# Design review: a minibinder against a phage gp6-like head-tail connector protein

The target is a phage gp6-like head-tail connector protein from Sphingomonadales; connectors of this kind help join a phage's head to its tail. The binder is a 64-residue minibinder.

Target sequence: MIRAVTPAPLVIGVAEAKQQLRIDHDDEDALLEGQLAAAQEWVEMFTSQVLTPRTLLFSAAGFPQLPEMIVLARAPVTGVTAISFTTAEGEEIDLLPGNWRWSEDAPELVRPAFGSPWPSAAAEAGSVRLRVSAGYDEGLAPRGLVTAVLMLAGHFFANREGSGAVPEQVKDLCRPFRRFSLGL

Starting binder sequence: SEEEEREEAARYLREIAKKYGLEKQSKKIRARVLVDDDDDDDDDRAFYFTIDFEKNTVRPYRRR

The two are predicted to dock like this:
């Protein structure tokens, strides 16, 4: 399970969106802001990309074995700040930072310290928890994804009844960036 | 379509295998790729593959 712990800034703001969508009034700014947020959420969910900086909480039902490699199913990961787990006896333990390895060269991977296996965690959902920094810094999100957010928000703005499928053109812009959950 | 998503999943698996050097672990690996792991619906779609690093192939298979 993955959940955001901090708010998600918009990747494209209302003022810029209005210029691109050729909206020349201020009467619907709050509506457009909500539609930009909804469009960004859809693009992020479809691609597993984090378009603006935030803190995520990852949880799992134990540490992986063979390989002992945690694969974080979001990109880009910019850091791993904490790992904790619950033992079979119900004790919650925080790992010291030296007990895992993370690097910018393989940012979606978290490995145990050299020569030390992962500790034993309870075999149940949420027994292992990672606090992760993720997202593109301002102005660095792929332009195709920013375009997809804008195009989808424009679709929502034109179709206020909200029943239509996401346009295929939006999906086509997103497809080169799609990442998935991987089990080895 | 399902075929298009399977092809996307296979491409992603090749990219990850190369990026993280998975060929150093084994000559063949099996992988499960979840396309929809948000748990609002019970119908998560999973694709299963075998990667053969000697032949440079990614081949689907069924688990069920």
């Amino acid at each position: 399970m993955i959940r955001a712990v901090t708010p998600a800034p918009l990747v494209i703001g209302v003022a810029e969106a209005k210029q691109q969508l050729r909206i020349d009034h201020d009467d619907e700014d709050a509506l457009l802001e909500g539609q930009l947020a909804a469009a960004q959420e859809w693009v992020e969910m479809f691609t597993s990309q984090v378009l603006t900086p935030r803190t995520l909480l990852f949880s799992a039902a134990g540490f992986p074995q063979l390989p002992e490699m945690i694969v974080l199913a979001r990109a880009p990961v910019t850091g791993v700040t904490a790992i904790s787990f619950t033992t079979a006896e119900g004790e919650e333990i925080d790992l010291l930072p030296g007990n895992w390895r993370w690097s910018e060269d393989a940012p979606e991977l978290v490995r145990p310290a050299f020569g030390s296996p992962w500790p034993s965690a309870a075999a149940e959902a949420g027994s292992v928890r990672l606090r992760v920094s993720a997202g593109y810094d301002e102005g660095l999100a792929p332009r195709g994804l920013v375009t997809a957010v804008l195009m989808l928000a424009g679709h929502f703005f034109a179709n206020r009844e909200g029943s239509g499928a996401v346009p295929e053109q939006v999906k086509d812009l997103c497809r080169p960036f799609r990442r998935f959950s991987l089990g080895l | 379509s399902e075929e298009e998503e399977r092809e996307e999943a296979a491409r992603y698996l090749r990219e990850i295998a190369k990026k993280y050097g998975l060929e150093k672990q084994s000559k063949k690996i099996r992988a499960r790729v979840l396309v929809d792991d948000d748990d609002d619906d019970d119908d998560d779609r999973a694709f299963y593959f075998t990667i053969d690093f000697e032949k440079n192939t990614v081949r689907p298979y069924r688990r069920r």

All structures and outcomes below are computed, not measured, so experiments might show different effects on binding.

The site on the target combines three surfaces. A short strand, S181 to G183, offers its backbone for pairing, with F180 just before it and L184 just after. Positive charge gathers around it, from K171 and R175 on a helix and R178 and R179 in a loop. Nonpolar patches lie at P67, M69 and V71 in loops and at W42, M45 and F46 on helices. E108 is a nearby acidic residue.

The starting binder meets this site mainly with helix 1 and strand 1. On the helix, E5 and E8 form salt bridges with the target's arginines, Y12 packs on R179 and F180, L13 and I16 pack on L182, and K19 and Y20 reach E108. On the strand, the backbones of R32 and L34 pair with G183 and S181, while V33 and V35 pack on F180.

Each step tests one or two substitutions on the baseline, which is the best design so far.

## Step 1: V33F

In the event of V33F, affinity for the target will probably decrease relative to the baseline, so V33 stays. This residue sits in the binder's strand 1, where its compact side chain packs on the target's F180. With phenylalanine the model finds no placement it can trust, so the new contacts cannot be read. Size is a possible reason: the larger ring may not fit where valine does.

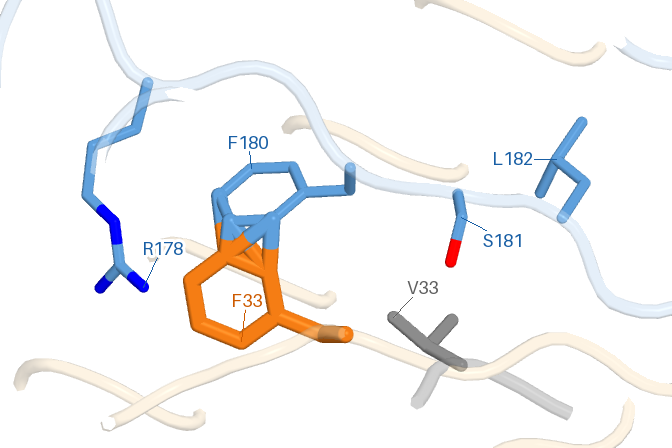
Close-up of V33F, with the old side chain in gray, the new one in orange and the target's R178, F180, S181 and L182 in blue. The close-ups each come from a single predicted structure, whose polar contacts are dashed; the text follows the consensus of the predictions, so the two can differ.

## Step 2: R30E

The binder is changed by R30E, which swaps a positive side chain for a negative one early in strand 1. What follows for predicted binding is impairment against the baseline, and R30 is kept. In the baseline, R30 makes only slight contact with the target's G183 and L184. The variant's pose is too uncertain to interpret, and so light a contact does not explain the result.

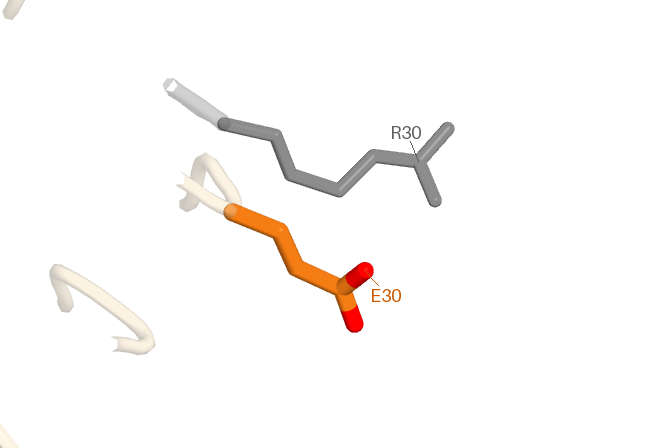
Close-up of R30E, where no target residue is close enough to be drawn.

## Step 3: E8N and A31Y

The modelled outcome of E8N with A31Y for engagement of the target is a loss, and the baseline carries on unchanged. E8, on helix 1, packs on the target's R175 and F180 and forms salt bridges with R175 and R178. A31, on strand 1, lightly touches L182, G183 and L184. Asparagine has no charge with which to replace those salt bridges, which may contribute. Tyrosine is also far bulkier than alanine, and with no dependable pose the two effects cannot be separated.

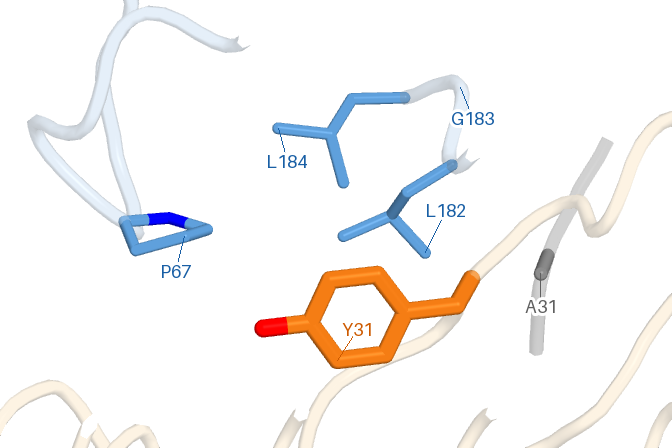
Close-up of A31Y, with the target's P67, L182, G183 and L184.

## Step 4: Y12M and I16E

Seemingly, the predicted affinity of the Y12M and I16E variant is lower than the baseline's, so neither substitution is kept. Both residues lie on helix 1. Y12 packs on the target's R179 and F180 and hydrogen-bonds to the backbone of F180; I16 packs on L182. The variant gives no reliable pose. One plausible problem is the charge that I16E would bring to a nonpolar contact, but Y12M changes at the same time and its share is unknown.

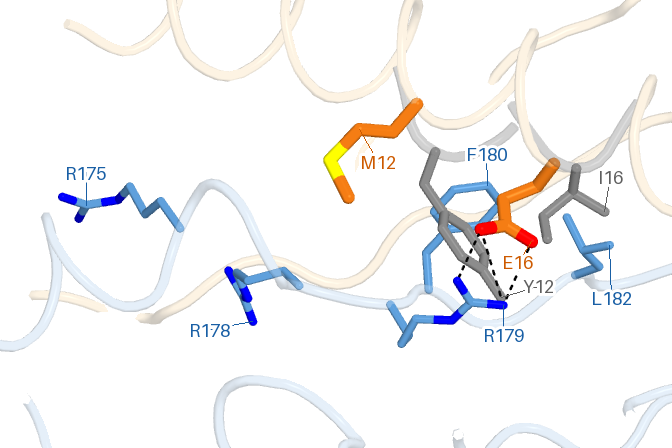
Close-up of Y12M and I16E, with the target's R175, R178, R179, F180 and L182.

## Step 5: E8R and A31S

Judged against the baseline, E8R with A31S confers diminished predicted binding to the target, and both original residues remain. E8 is the helix 1 residue that forms salt bridges with the target's R175 and R178. Arginine there would set positive charge against positive charge, a likely source of repulsion. A31S is a small change at a lightly touching strand position, but it is not tested alone, and the model offers no firm pose to settle the matter.

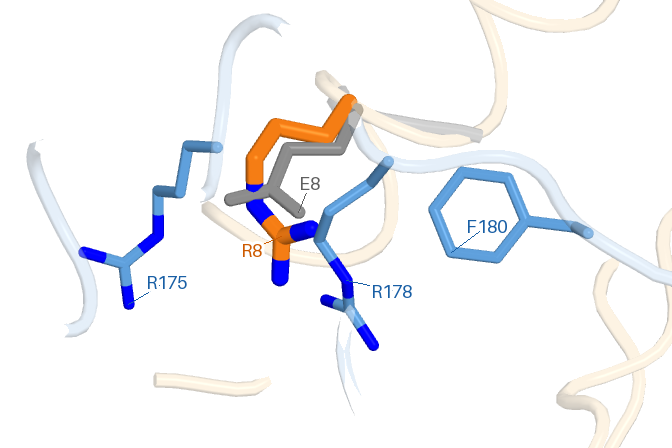
Close-up of E8R, laid onto the earlier design's pose, with the target's R175, R178 and F180.

## Step 6: Q25L

In the event of Q25L, affinity for the target will probably increase over the baseline, and L25 is carried forward. Position 25 lies in the loop after helix 1, where glutamine makes no steady contact with the target. Leucine packs on the target's P67, and the binder's Y20 also gains packing on P107. The likely reason is polarity: a nonpolar side chain suits the proline surface better than a polar one.

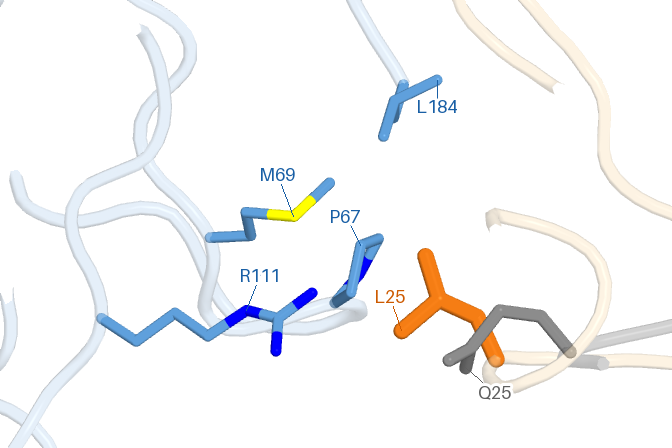
Close-up of Q25L, with the target's P67, M69, R111 and L184.

## Step 7: Y12W

The binder is changed by Y12W on helix 1. What follows for predicted binding is enhancement over the baseline, so W12 is carried forward. Tyrosine packs on the target's R179 and F180 and hydrogen-bonds to the backbone of F180. Tryptophan gives up that hydrogen bond but keeps both packing contacts and adds L182. Elsewhere, E5 gains a salt bridge with R178 and Y20 a hydrogen bond to R179, while L13 loses its packing on L182 and Y20 its packing on P107. The larger aromatic surface probably repays the lost hydrogen bond.

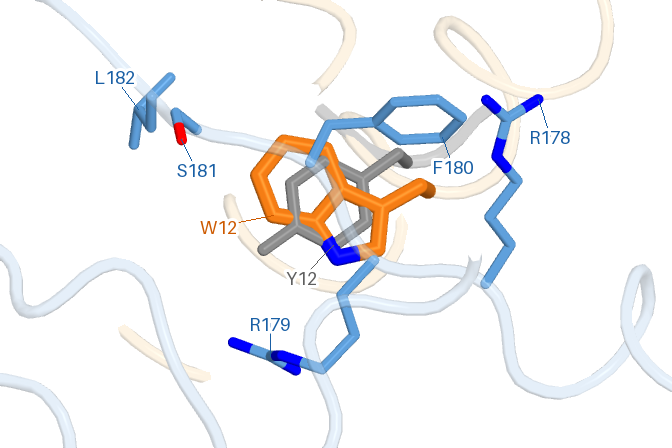
Close-up of Y12W, with the target's R178, R179, F180, S181 and L182.

## Step 8: L22F

The modelled outcome of L22F for engagement of the target is a loss against the baseline, and L22 stays. This loop residue lightly touches the target's M69, L182 and L184. Phenylalanine packs on all three more fully, yet Y20 loses its hydrogen bond to R179. The extra local packing does not account for the poorer result; the lost hydrogen bond may be part of it.

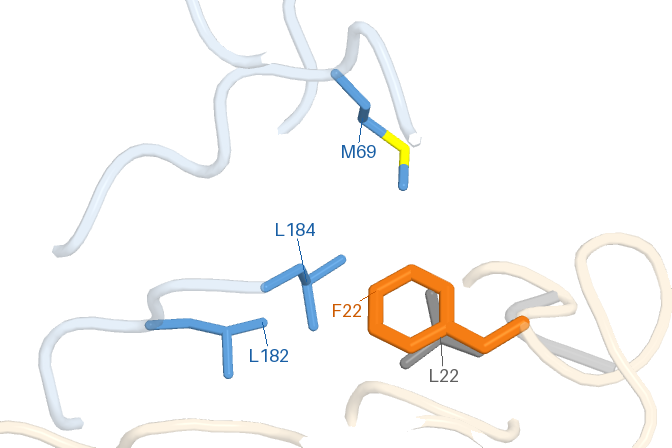
Close-up of L22F, with the target's M69, L182 and L184.

## Step 9: R32E and L34I

Seemingly, the R32E and L34I variant's predicted affinity for the target is higher than the baseline's, and both substitutions are carried forward. These strand 1 residues pair with the target through their backbones, position 32 with G183 and position 34 with S181, and each also packs on its partner. All of those contacts persist after the change. The contacts therefore do not explain the gain, nor do they show which substitution matters more.

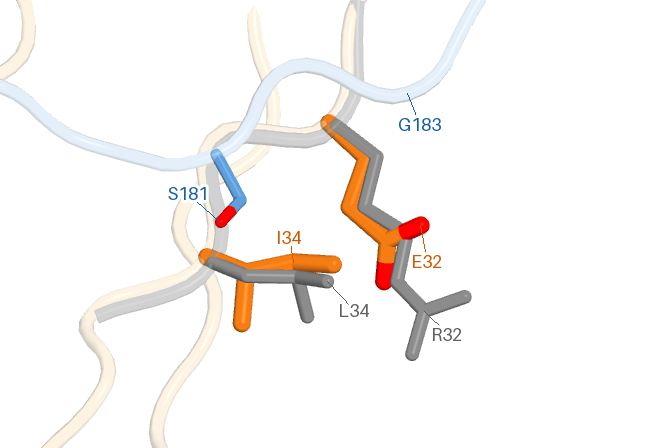
Close-up of R32E and L34I, with the target's S181 and G183.

## Step 10: R59E

Judged against the baseline, R59E confers no clear change in predicted binding to the target, so R59 is kept. Position 59 sits on strand 3 and has no steady target contact with either side chain. Even a reversal of charge appears to matter little at this distance from the interface.

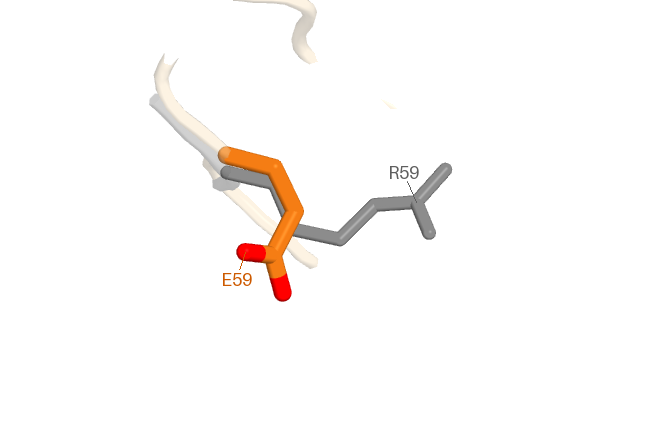
Close-up of R59E, where no target residue is close enough to be drawn.

## Step 11: D36N and D37G

In the event of D36N with D37G, affinity for the target will probably increase over the baseline, and both substitutions are carried forward. They sit in the loop after strand 1. D36 only lightly touches the target's M45 and R74. N36's side chain hydrogen-bonds to the backbone of M45 and to R178, and its own backbone also bonds to R178. Residue 37 has no steady contact before or after. D38 gains packing on F46 and K171, while E5 loses its salt bridge with R178, E8 loses its contacts with R175, and K19 comes close to the like-charged R179. The new polar contacts at N36 may outweigh these losses, though the share of D37G is not isolated.

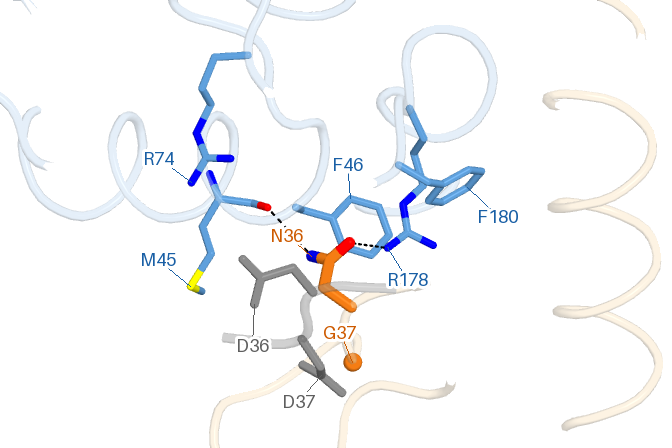
Close-up of D36N and D37G, with the target's M45, F46, R74, R178 and F180.

## Step 12: L22G

The binder is changed by L22G, which removes the side chain at this loop position. What follows for predicted binding is severe impairment against the baseline, and L22 remains. Leucine's light contacts with the target's M69, L182 and L184 vanish. Y20 also loses its hydrogen bonds to E108 and R179 and its packing on L109. New contacts from E5 to R178, L13 to L182 and I16 to E108 do not compensate. Loss of leucine's nonpolar bulk is a likely contributor.

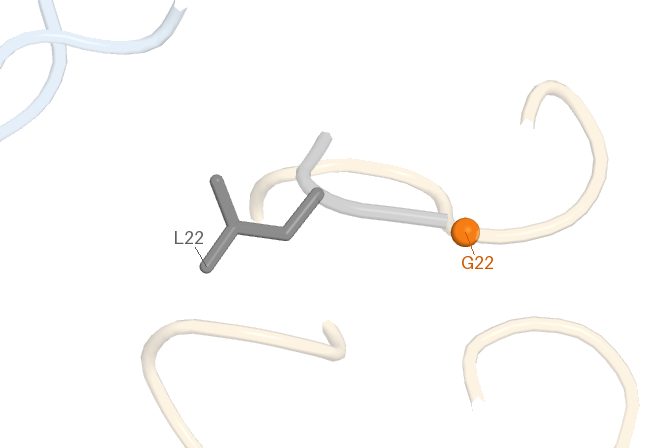
Close-up of L22G, with the old binder laid onto the new pose and no target residue close enough to be drawn.

## Step 13: E32I and N36D

The modelled outcome of E32I with N36D for engagement of the target is a large loss, and the baseline keeps E32 and N36. On strand 1, I32 retains the backbone pairing with the target's G183 but loses its packing there. In the loop, D36 gives up N36's hydrogen bonds and only brushes R178. The binder's pose shifts, and D38 no longer packs on K171. The lost hydrogen bonds may weigh heavily, but neither substitution can be blamed alone.

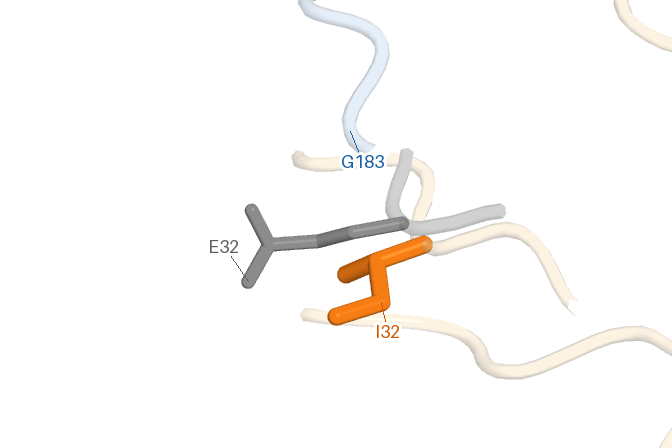
Close-up of E32I, with the target's G183.

## Step 14: L25K

Seemingly, the L25K variant's predicted affinity for the target is far lower than the baseline's, so L25 is kept. In the loop after helix 1, leucine packs on the target's P67. With lysine, the model no longer yields a pose worth interpreting. A charged side chain is probably a poor match for this nonpolar spot.

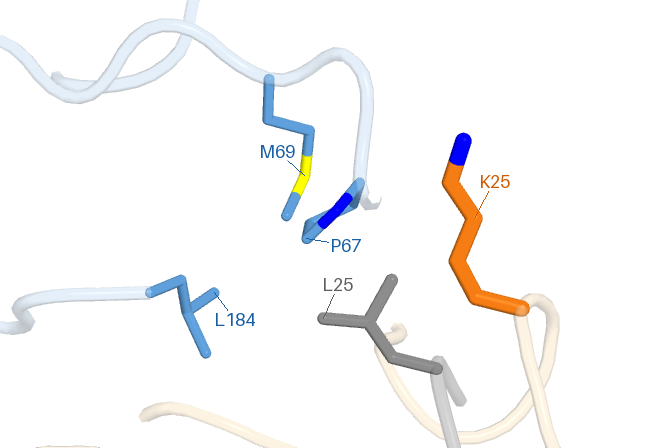
Close-up of L25K, with the target's P67, M69 and L184.

## Step 15: W12L

Judged against the baseline, W12L confers greatly diminished predicted binding to the target, and W12 stays. On helix 1, tryptophan packs on the target's R179, F180 and L182. Leucine packs on A73 and F180 instead, in a different overall pose. Leucine is nonpolar too, so the likely shortfall is its smaller size and lack of an aromatic ring.

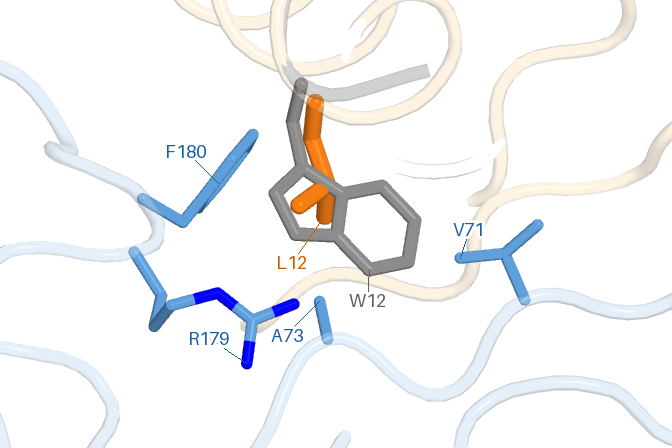
Close-up of W12L, with the old binder laid onto the new pose and the target's V71, A73, R179 and F180.

## Step 16: D38Y

In the event of D38Y, affinity for the target will probably decrease sharply from the baseline, and D38 is retained. This loop aspartate packs on the target's F46 and K171 and forms a salt bridge with K171, despite lying near the like-charged E168. Tyrosine makes only slight contact with F46 and R178. E5 regains a salt bridge with R178, A9 packs on F180 and W12 on S181, but W12 loses R179 and Y20 its hydrogen bond to E108. Loss of the negative charge facing K171 is a likely reason.

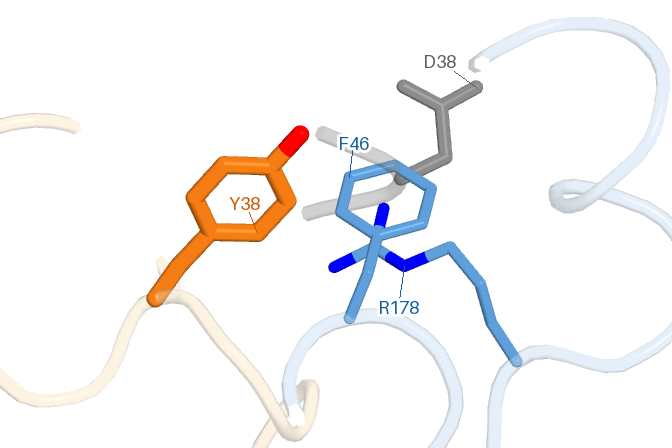
Close-up of D38Y, with the old binder laid onto the new pose and the target's F46 and R178.

## Step 17: W12Y and G37P

The binder is changed by W12Y on helix 1 and G37P in the loop after strand 1. What follows for predicted binding is impairment, so the baseline stands. Y12 regains the hydrogen bond to the backbone of the target's F180 but loses L182. P37 touches F46 slightly, and N36 gains a hydrogen bond to the backbone of F46. D38 exchanges its salt bridge with K171 for one with R175, while Y20 gains packing on A106 but loses its hydrogen bond to R179. The smaller aromatic surface at position 12 may contribute; the effect of G37P is not isolated.

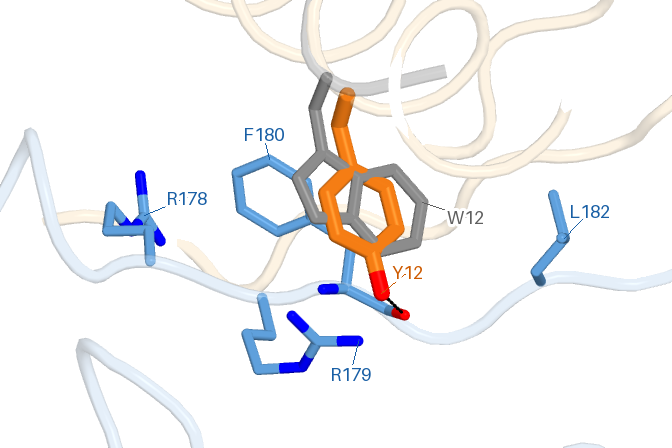
Close-up of W12Y, with the target's R178, R179, F180 and L182.

## The resulting design

The best design is the baseline from step 11. It carries Y12W, Q25L, R32E, L34I, D36N and D37G, and is predicted to bind far better than the starting binder, through an interface modelled with confidence.

Final binder sequence: SEEEEREEAARWLREIAKKYGLEKLSKKIRAEVIVNGDDDDDDDRAFYFTIDFEKNTVRPYRRR

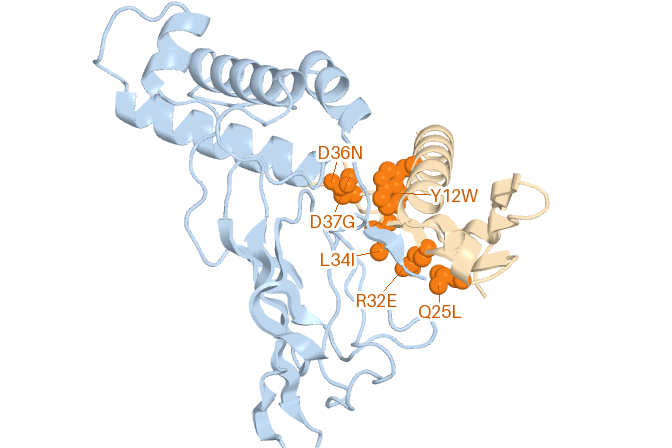
The whole final complex, with the target in pale blue, the binder in pale orange and the side chains that differ from the start as orange spheres.

## What this target wants from a binder

The predictions favor a large aromatic residue at binder position 12, set against the target's R179, F180 and L182. Tryptophan does better than tyrosine when tested alone, and leucine does far worse. At position 25, beside P67, they favor nonpolar leucine over glutamine and, by a wide margin, over lysine. Position 22 favors leucine itself: both a larger ring and a bare glycine are predicted to weaken binding.

Strand 1 carries the backbone pairing with S181 and G183. Glutamate at 32 and isoleucine at 34 are favored as a pair, without a clear reason in the contacts. Valine at 33 is favored over phenylalanine against F180, and arginine at 30 over glutamate.

In the loop that follows, the predictions favor asparagine at 36, which hydrogen-bonds to M45 and R178, and aspartate at 38, which faces K171. The evidence for 36 comes only from paired substitutions; that for 38 comes from a single one. Glycine at 37 is likewise tested only in company.

Glutamate at 8 suits the target's arginines, and a nonpolar residue at 16 suits L182, though the alternatives there were also tested only in pairs. The main things to avoid are a lysine against P67, the loss of the aromatic ring at 12 and the loss of the acidic side chain at 38. Negative charge is not helpful everywhere near this positive site, as R30E shows, and position 59 appears too remote to matter much.